The starting design is a 119-residue nanobody that sits against a patch of helix and loop on its target, a DUF7662 domain-containing protein from Chloroflexota.

Target sequence: MMAGKYTPLENYLRDLPTTQREITLSFQQIEKILNSNLPSSAYEDRRWWDHEKEGNHVNGRSWTNAGWKIDEVNFKKEQVKLVRVG

Starting nanobody: QWQLVESGGGLVQAGGSLRLSCTASGFTVSKVSMGWYRQTAGNEREWVAFIPRDGFTFYADSVKGRFTISRDNAKNTVYLQMNSLKPEDTAVYYCAAIWSRGGGRKEYWGQGTPVTVSS

Predicted complex (target, then binder):
């Protein structure tokens, strides 16, 4: 598992103010945070965003480890809304 | 030792502007996330503006469009430009440095700079 690729996203989400309960990021903003491109499946397939931490994908572990979950993915706008768990 | 020193607070009339400064020592402001918070008496500190180490700035809804956070790496300083000030913006403003790594989040705070907005 390549845990390092999505570590910048995990750290970004952990840095957010603790009272911020939701955030909408464009796919391009996420790529800037990562300093790398998202795979084509992130742009095309809701399942890329639905992966749980046990699903062998470091992408899902990045936001779940930071205490966030995917709420909505808008492929037309190329945006994802995340909400804080708990 | 990490230190943050805020300055620029004071008394200003409604509709006016102030620029707050937060100068860091012991670390580089571009390597951490920086934020401005404010606190009124009897209430918890509330987040106002945030400039992450590698991401995009964002703001609390109550200040969006009026406040701008920025970073001057050469001066190791973060600013909060506050325009169109309202009496409800009256608070002590705190600069914070936020550094998360692995499972931990560290917060470093300045001592605050008071801002009073008179009607």

Numbering runs sequentially along each chain, with no antibody scheme applied. All the structures and binding outcomes here are computational estimates, and none has been measured.

The target's Asp15 lies among the binder's Ser33, Phe50, Arg53, Ile98 and Ser100. The binder's Trp47, Phe50 and Phe58 cover the target loop just after it, around Pro17, while Arg105 in CDR3 hydrogen-bonds to the target backbone. In CDR2, Pro52 rests on target Tyr12. Each mutant is made from, and compared with, the best design so far, which I'll call the template.

The first change is serine in place of Phe56, a CDR2 residue that lies against target Gln29 and Lys32. Against the target, this makes for a far better predicted binder. Ser56 hydrogen-bonds to Gln29, the binder's Asp54 gains a hydrogen bond to target Tyr12, and its Phe58 reaches target Ile23, although Arg105 loses its bond to the backbone of target Leu16. A small hydroxyl probably suits this polar helix surface better than a bulky ring. This mutant becomes the template.

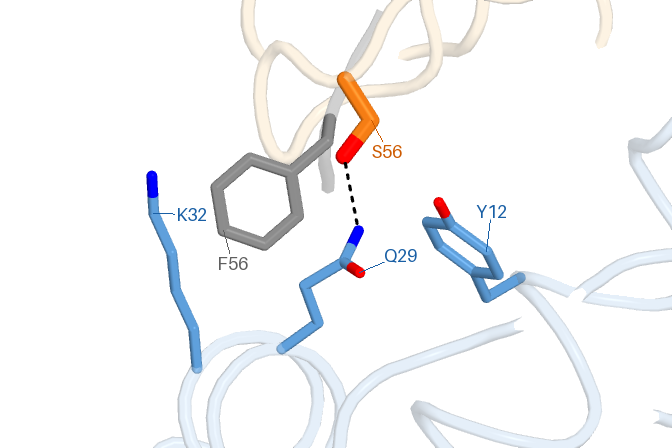
Serine in place of Phe56 beside target Tyr12, Gln29 and Lys32, with the old side chain gray, the new one orange and target residues blue. Only one of the repeated predictions is pictured each time, with dashes for its possible hydrogen bonds; a bond that most other predictions lack is treated as absent in the text.

Next comes threonine in place of Ile98, which leans on target Asp15 from CDR3. Following this change, the binder is expected to bind much less tightly. The mutant has no reliably modelled position on the target, so its contacts can't be read. Isoleucine may supply nonpolar bulk that shapes the space around Asp15.

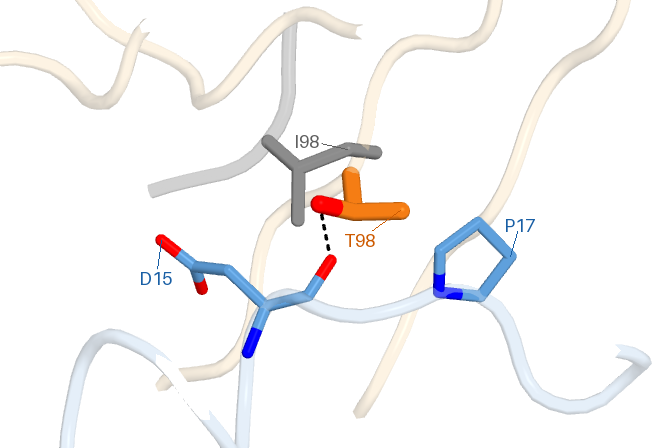
Threonine in place of Ile98, with target Asp15 and Pro17.

Gly103 in CDR3 hydrogen-bonds through its backbone to target Arg14. In the presence of serine in place of Gly103, predicted binding appears diminished. Ser103 only grazes Arg14, and the backbone bond passes to the binder's Gly102. The binder's Arg105 stops resting on Arg14, though it regains its bond to target Leu16. The loop may need glycine's flexibility to sit well.

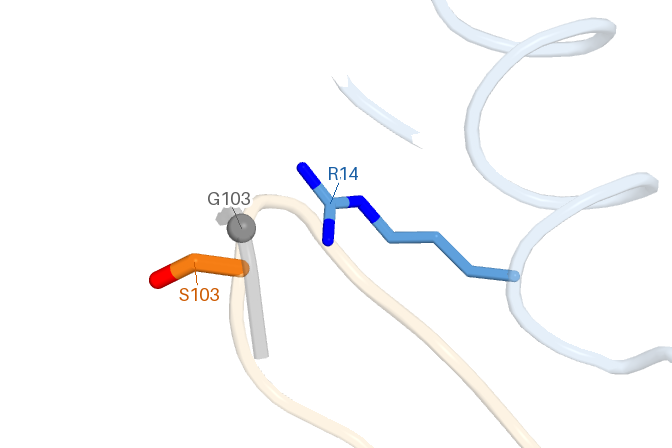
Serine in place of Gly103, with target Arg14.

Ser100, also in CDR3, touches target Asn11 and Arg14 and hydrogen-bonds to Asp15 through both backbone and side chain. For binding to the target, tryptophan in place of Ser100 is predicted to be very harmful. No dependable complex emerges. Tryptophan removes the hydroxyl and is probably too large for the space.

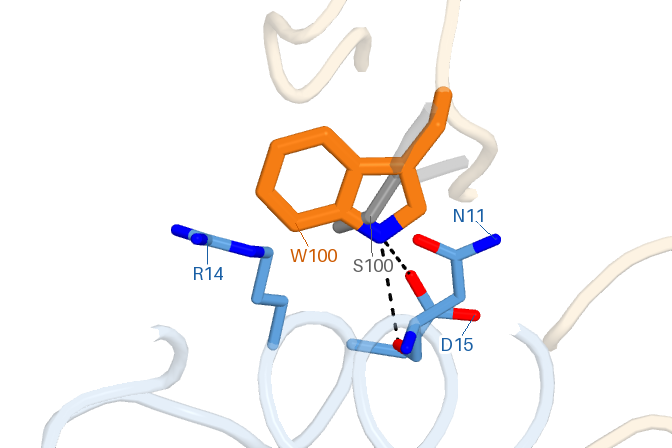
Tryptophan in place of Ser100, with target Asn11, Arg14 and Asp15.

In the template, Arg105 lies along target Arg14 and hydrogen-bonds to the backbone of Arg14 and Asp15. With serine in place of Arg105, computed binding is much weaker than for the template. Where this mutant sits is uncertain. Arginine is well suited to the exposed carbonyls at the end of a helix, and serine is presumably too short to reach them.

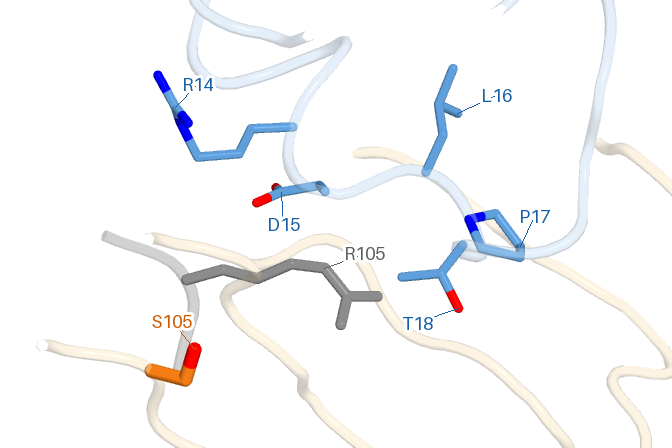
Serine in place of Arg105, laid onto the template's pose, with target Arg14 through Thr18.

Another mutant has tyrosine in place of Ser100, the residue that bonds to target Asp15 beside Asn11 and Arg14. Carrying this change, the binder is predicted to attach far less firmly. Again there is no trustworthy placement. Tyrosine does have a hydroxyl, but at the far end of a ring it is unlikely to stand in for serine's.

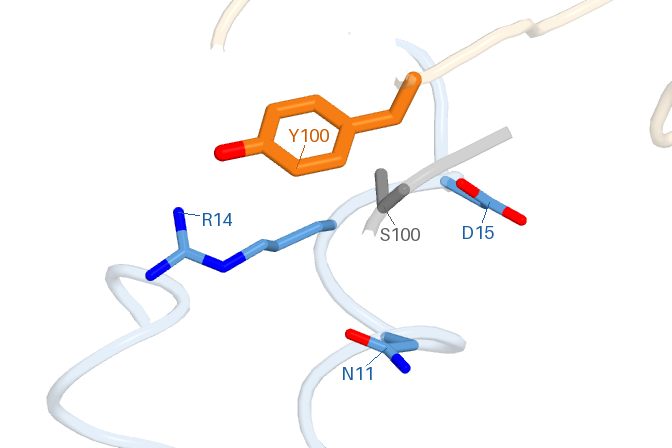
Tyrosine in place of Ser100, with target Asn11, Arg14 and Asp15.

Now take tyrosine in place of Lys106, a CDR3 residue with no lasting contact with the target. This change makes for a better predicted binder. Tyr106 has no lasting contact either, so the interface doesn't explain the gain, and an effect on the loop's own shape is only a guess. Tyr106 joins Ser56 in the template.

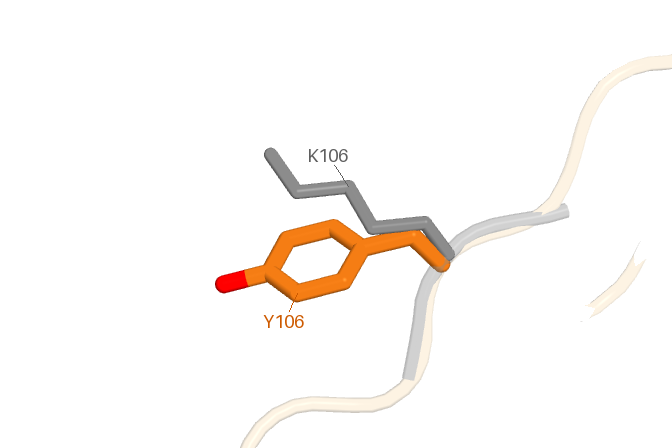
Tyrosine in place of Lys106, with no target residue near enough to draw.

The binder's Arg101 just brushes target Asn11. Following a change to serine in place of Arg101, the binder is expected to bind about as tightly as the template. Ser101 makes the same glancing contact, which suggests that the long, charged side chain contributes little. The template keeps Arg101.

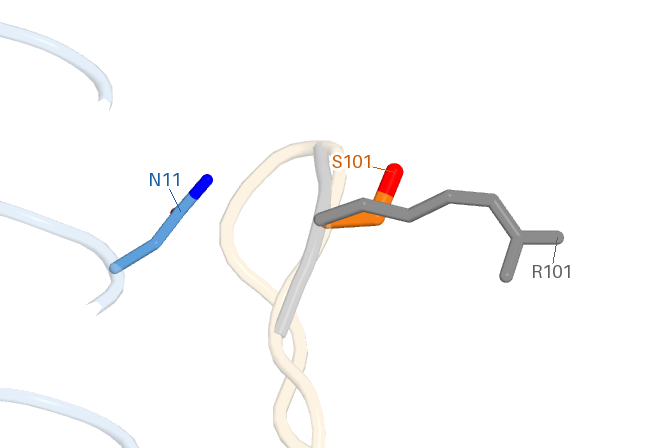
Serine in place of Arg101, with target Asn11.

Back in CDR2, Phe58 rests on target Leu16 and Ile23. In the presence of valine in place of Phe58, modelled binding appears greatly diminished. Val58 only skims target Tyr12 and Gln20, and the binder's Asp54 no longer nestles against Tyr12. Valine is hydrophobic, but it seems too short to reach the nonpolar pair that the ring covers.

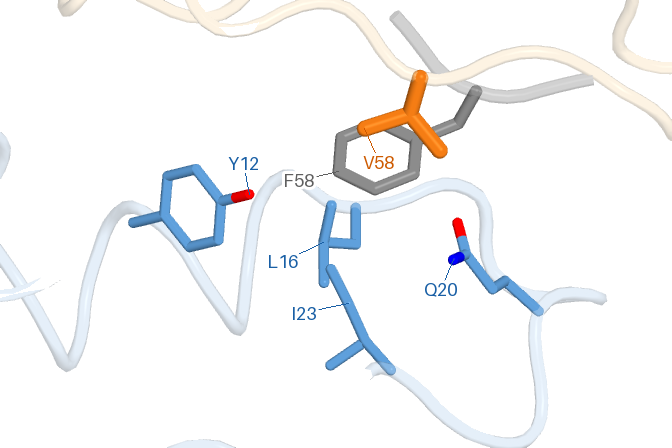
Valine in place of Phe58, with target Tyr12, Leu16, Gln20 and Ile23.

Gly104 in CDR3 makes only marginal contact with target Arg14. For binding to the target, glutamate in place of Gly104 is predicted to be beneficial. Glu104 hardly touches Arg14 either. Elsewhere, the binder's Phe58 picks up target Gln20, and its Asp54 stops leaning on target Lys32. A negative charge near Arg14 could help, but no salt bridge is seen, so the reason is uncertain. Glu104 is carried forward in the template.

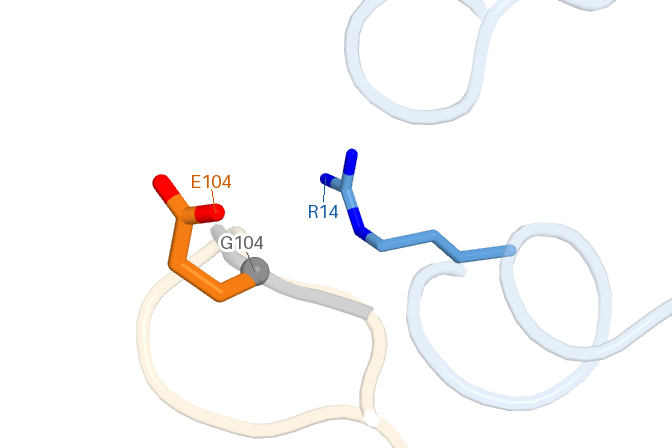
Glutamate in place of Gly104, with target Arg14.

On this template, the neighbouring Gly103 only grazes target Arg14. With tyrosine in place of Gly103, predicted binding is far weaker than for the template. Tyr103 meets target Asn65, outside the patch the template uses. Since serine also fares worse here, the likely cause is that a side chain at this position disturbs the loop.

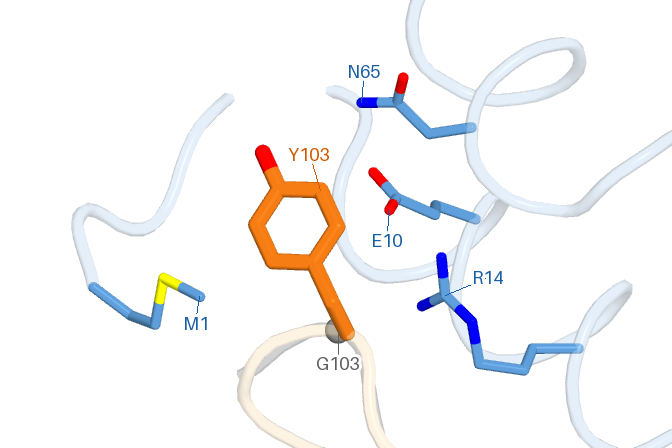
Tyrosine in place of Gly103, with target Met1, Glu10, Arg14 and Asn65.

Then there is arginine in place of Ser100, whose contacts are still target Asn11, Arg14 and Asp15. Carrying this change, the binder is expected to attach much less firmly. No convincing bound arrangement is found. A positive charge might seem a natural partner for Asp15, but size probably matters more, as with the aromatic rings.

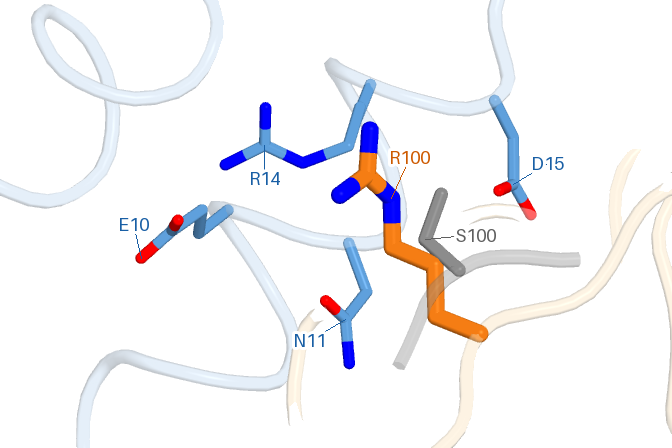
Arginine in place of Ser100, laid onto the template's pose, with target Glu10, Asn11, Arg14 and Asp15.

Asp54 in CDR2 touches and hydrogen-bonds to target Tyr12, while its backbone bonds to target Lys32. Against the target, isoleucine in place of Asp54 makes for a worse predicted binder. Ile54 lies against Lys32 and makes neither bond. The nonpolar contact apparently doesn't repay the loss of the polar ones.

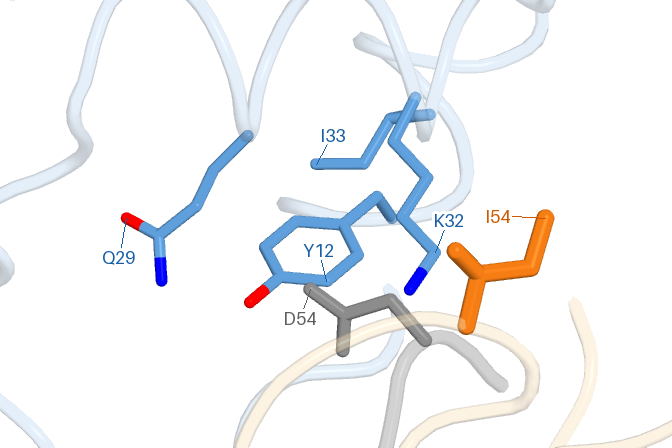
Isoleucine in place of Asp54, with target Tyr12, Gln29, Lys32 and Ile33.

Threonine in place of Ser100 adds a methyl group to the residue that bonds to target Asp15 and touches Asn11 and Arg14. Following this change, the binder is predicted to bind less tightly. Thr100 keeps all of serine's contacts, but the binder's Arg105 no longer rests on target Arg14. Keeping the hydroxyl in position may be why the loss is milder than with the large side chains, while even a methyl seems to crowd the site.

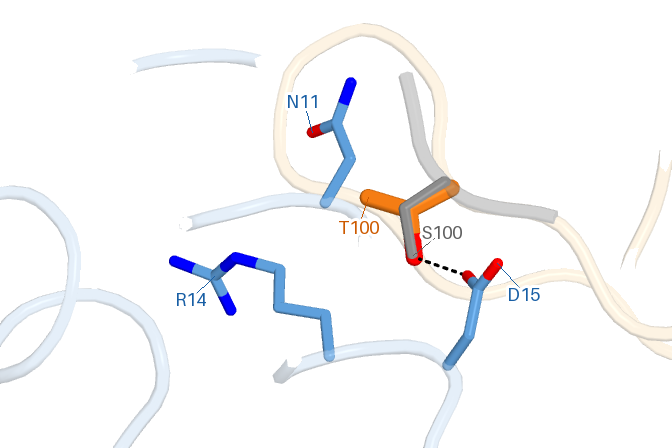
Threonine in place of Ser100, with target Asn11, Arg14 and Asp15.

The binder's Phe58 now covers target Leu16, Gln20 and Ile23. In the presence of asparagine in place of Phe58, computed binding appears diminished. Asn58 hydrogen-bonds to Gln20 but gives up Leu16 and Ile23, and target Tyr12 switches its hydrogen bond from the binder's Asp54 to Ser56. The new bonds probably can't make up for the lost hydrophobic contact.

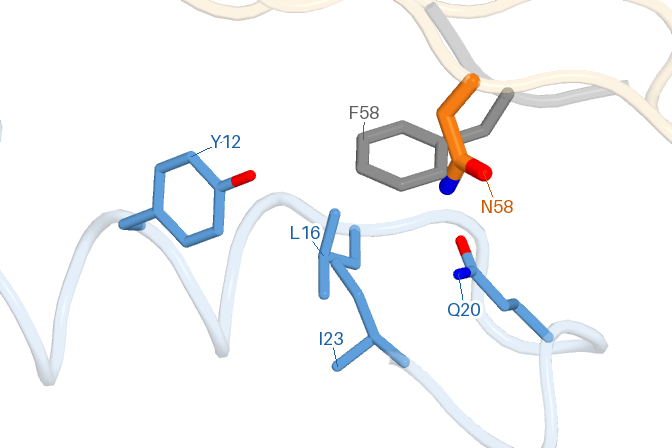
Asparagine in place of Phe58, with target Tyr12, Leu16, Gln20 and Ile23.

Serine in place of Phe58 changes the same ring over target Leu16, Gln20 and Ile23. For binding to the target, this is predicted to be harmful. Ser58 scarcely reaches Gln20, and target Tyr12 again trades the binder's Asp54 for Ser56. Loss of the ring is the likely common cause at this position. The substitute bond to Tyr12 might be why serine and asparagine cost less than valine, though valine is judged against an earlier template.

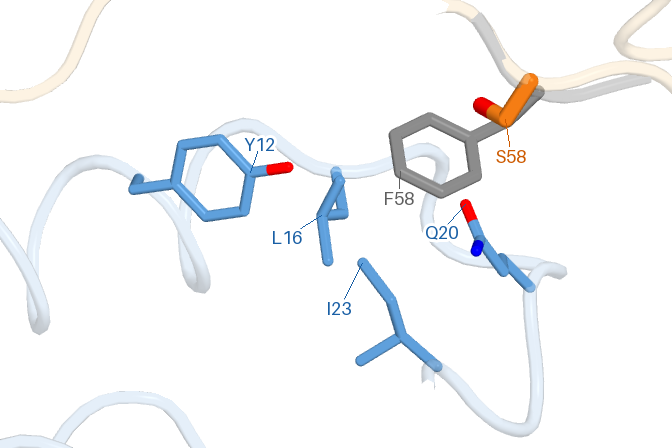
Serine in place of Phe58, with target Tyr12, Leu16, Gln20 and Ile23.

Pro52 in CDR2 sits against target Tyr12. With tryptophan in place of Pro52, modelled binding is weaker than for the template. Trp52 spreads across target Asn11, Tyr12 and Asp15, and the binder's Asp54 and Arg105 gain contact with target Lys32 and Thr18, respectively. However, Asp54 loses its hold on Tyr12, and Ser56 its bond to target Gln29. The larger ring seems to add contact at the price of pushing CDR2's hydrogen bonds out of line.

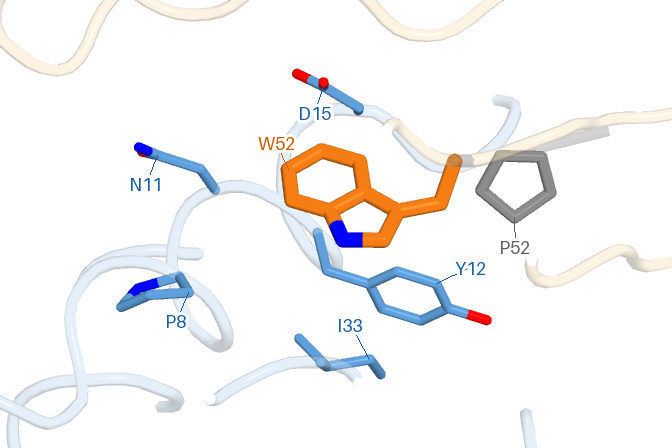
Tryptophan in place of Pro52, with target Pro8, Asn11, Tyr12, Asp15 and Ile33.

Histidine in place of Arg101 alters the CDR3 residue that lightly brushes target Asn11. Carrying this change, the binder is expected to attach about as firmly as the template. His101 makes no persistent target contact, which fits a position at the fringe of the interface. The template stays as it is.

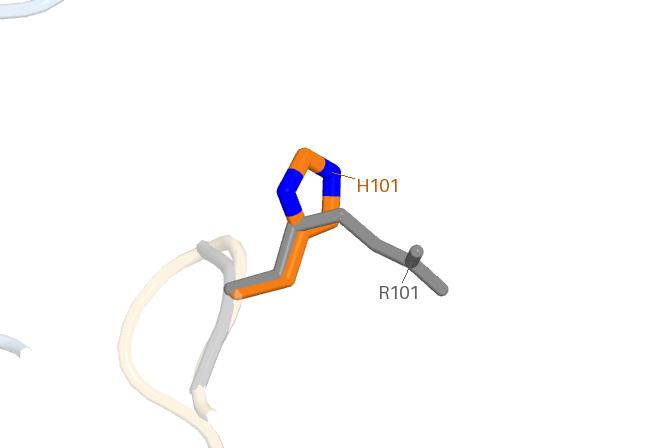
Histidine in place of Arg101, with no target residue near enough to draw.

The best design overall has serine in place of Phe56, glutamate in place of Gly104 and tyrosine in place of Lys106. It is predicted to bind far better than the starting design, and its interface is modelled with confidence.

Final nanobody: QWQLVESGGGLVQAGGSLRLSCTASGFTVSKVSMGWYRQTAGNEREWVAFIPRDGSTFYADSVKGRFTISRDNAKNTVYLQMNSLKPEDTAVYYCAAIWSRGGERYEYWGQGTPVTVSS

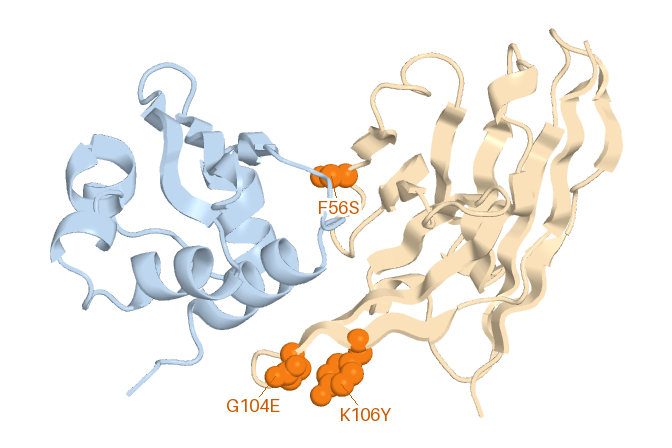
The whole final complex, with the target pale blue, the binder pale orange and the side chains that differ from the start as orange spheres.

For this target, the predictions favor a binder that closely surrounds Asp15, with hydrogen bonds from Ser33 and Ser100 and nonpolar contact from Phe50 and Ile98. Binder position 100 does best as serine, since even threonine costs something and large side chains cost much more. They also favor arginine at 105 to reach the target backbone, and aromatic rings at 47, 50 and 58 over the target's Leu16, Pro17, Gln20 and Ile23. Along the target's Tyr12, Gln29 and Lys32, the preferred set is a compact Pro52 with small, polar Asp54 and Ser56. The roles of binder positions 33, 47 and 50 rest on modelled contacts alone.

At the binder's fringe, the predictions favor glycine at 103, glutamate at 104 and tyrosine at 106, the last two for unclear reasons, while 101 tolerates both serine and histidine. They argue against bulky rings at 52, 56 and 100, isoleucine at 54, threonine at 98, a side chain at 103, and short replacements for Phe58 or Arg105.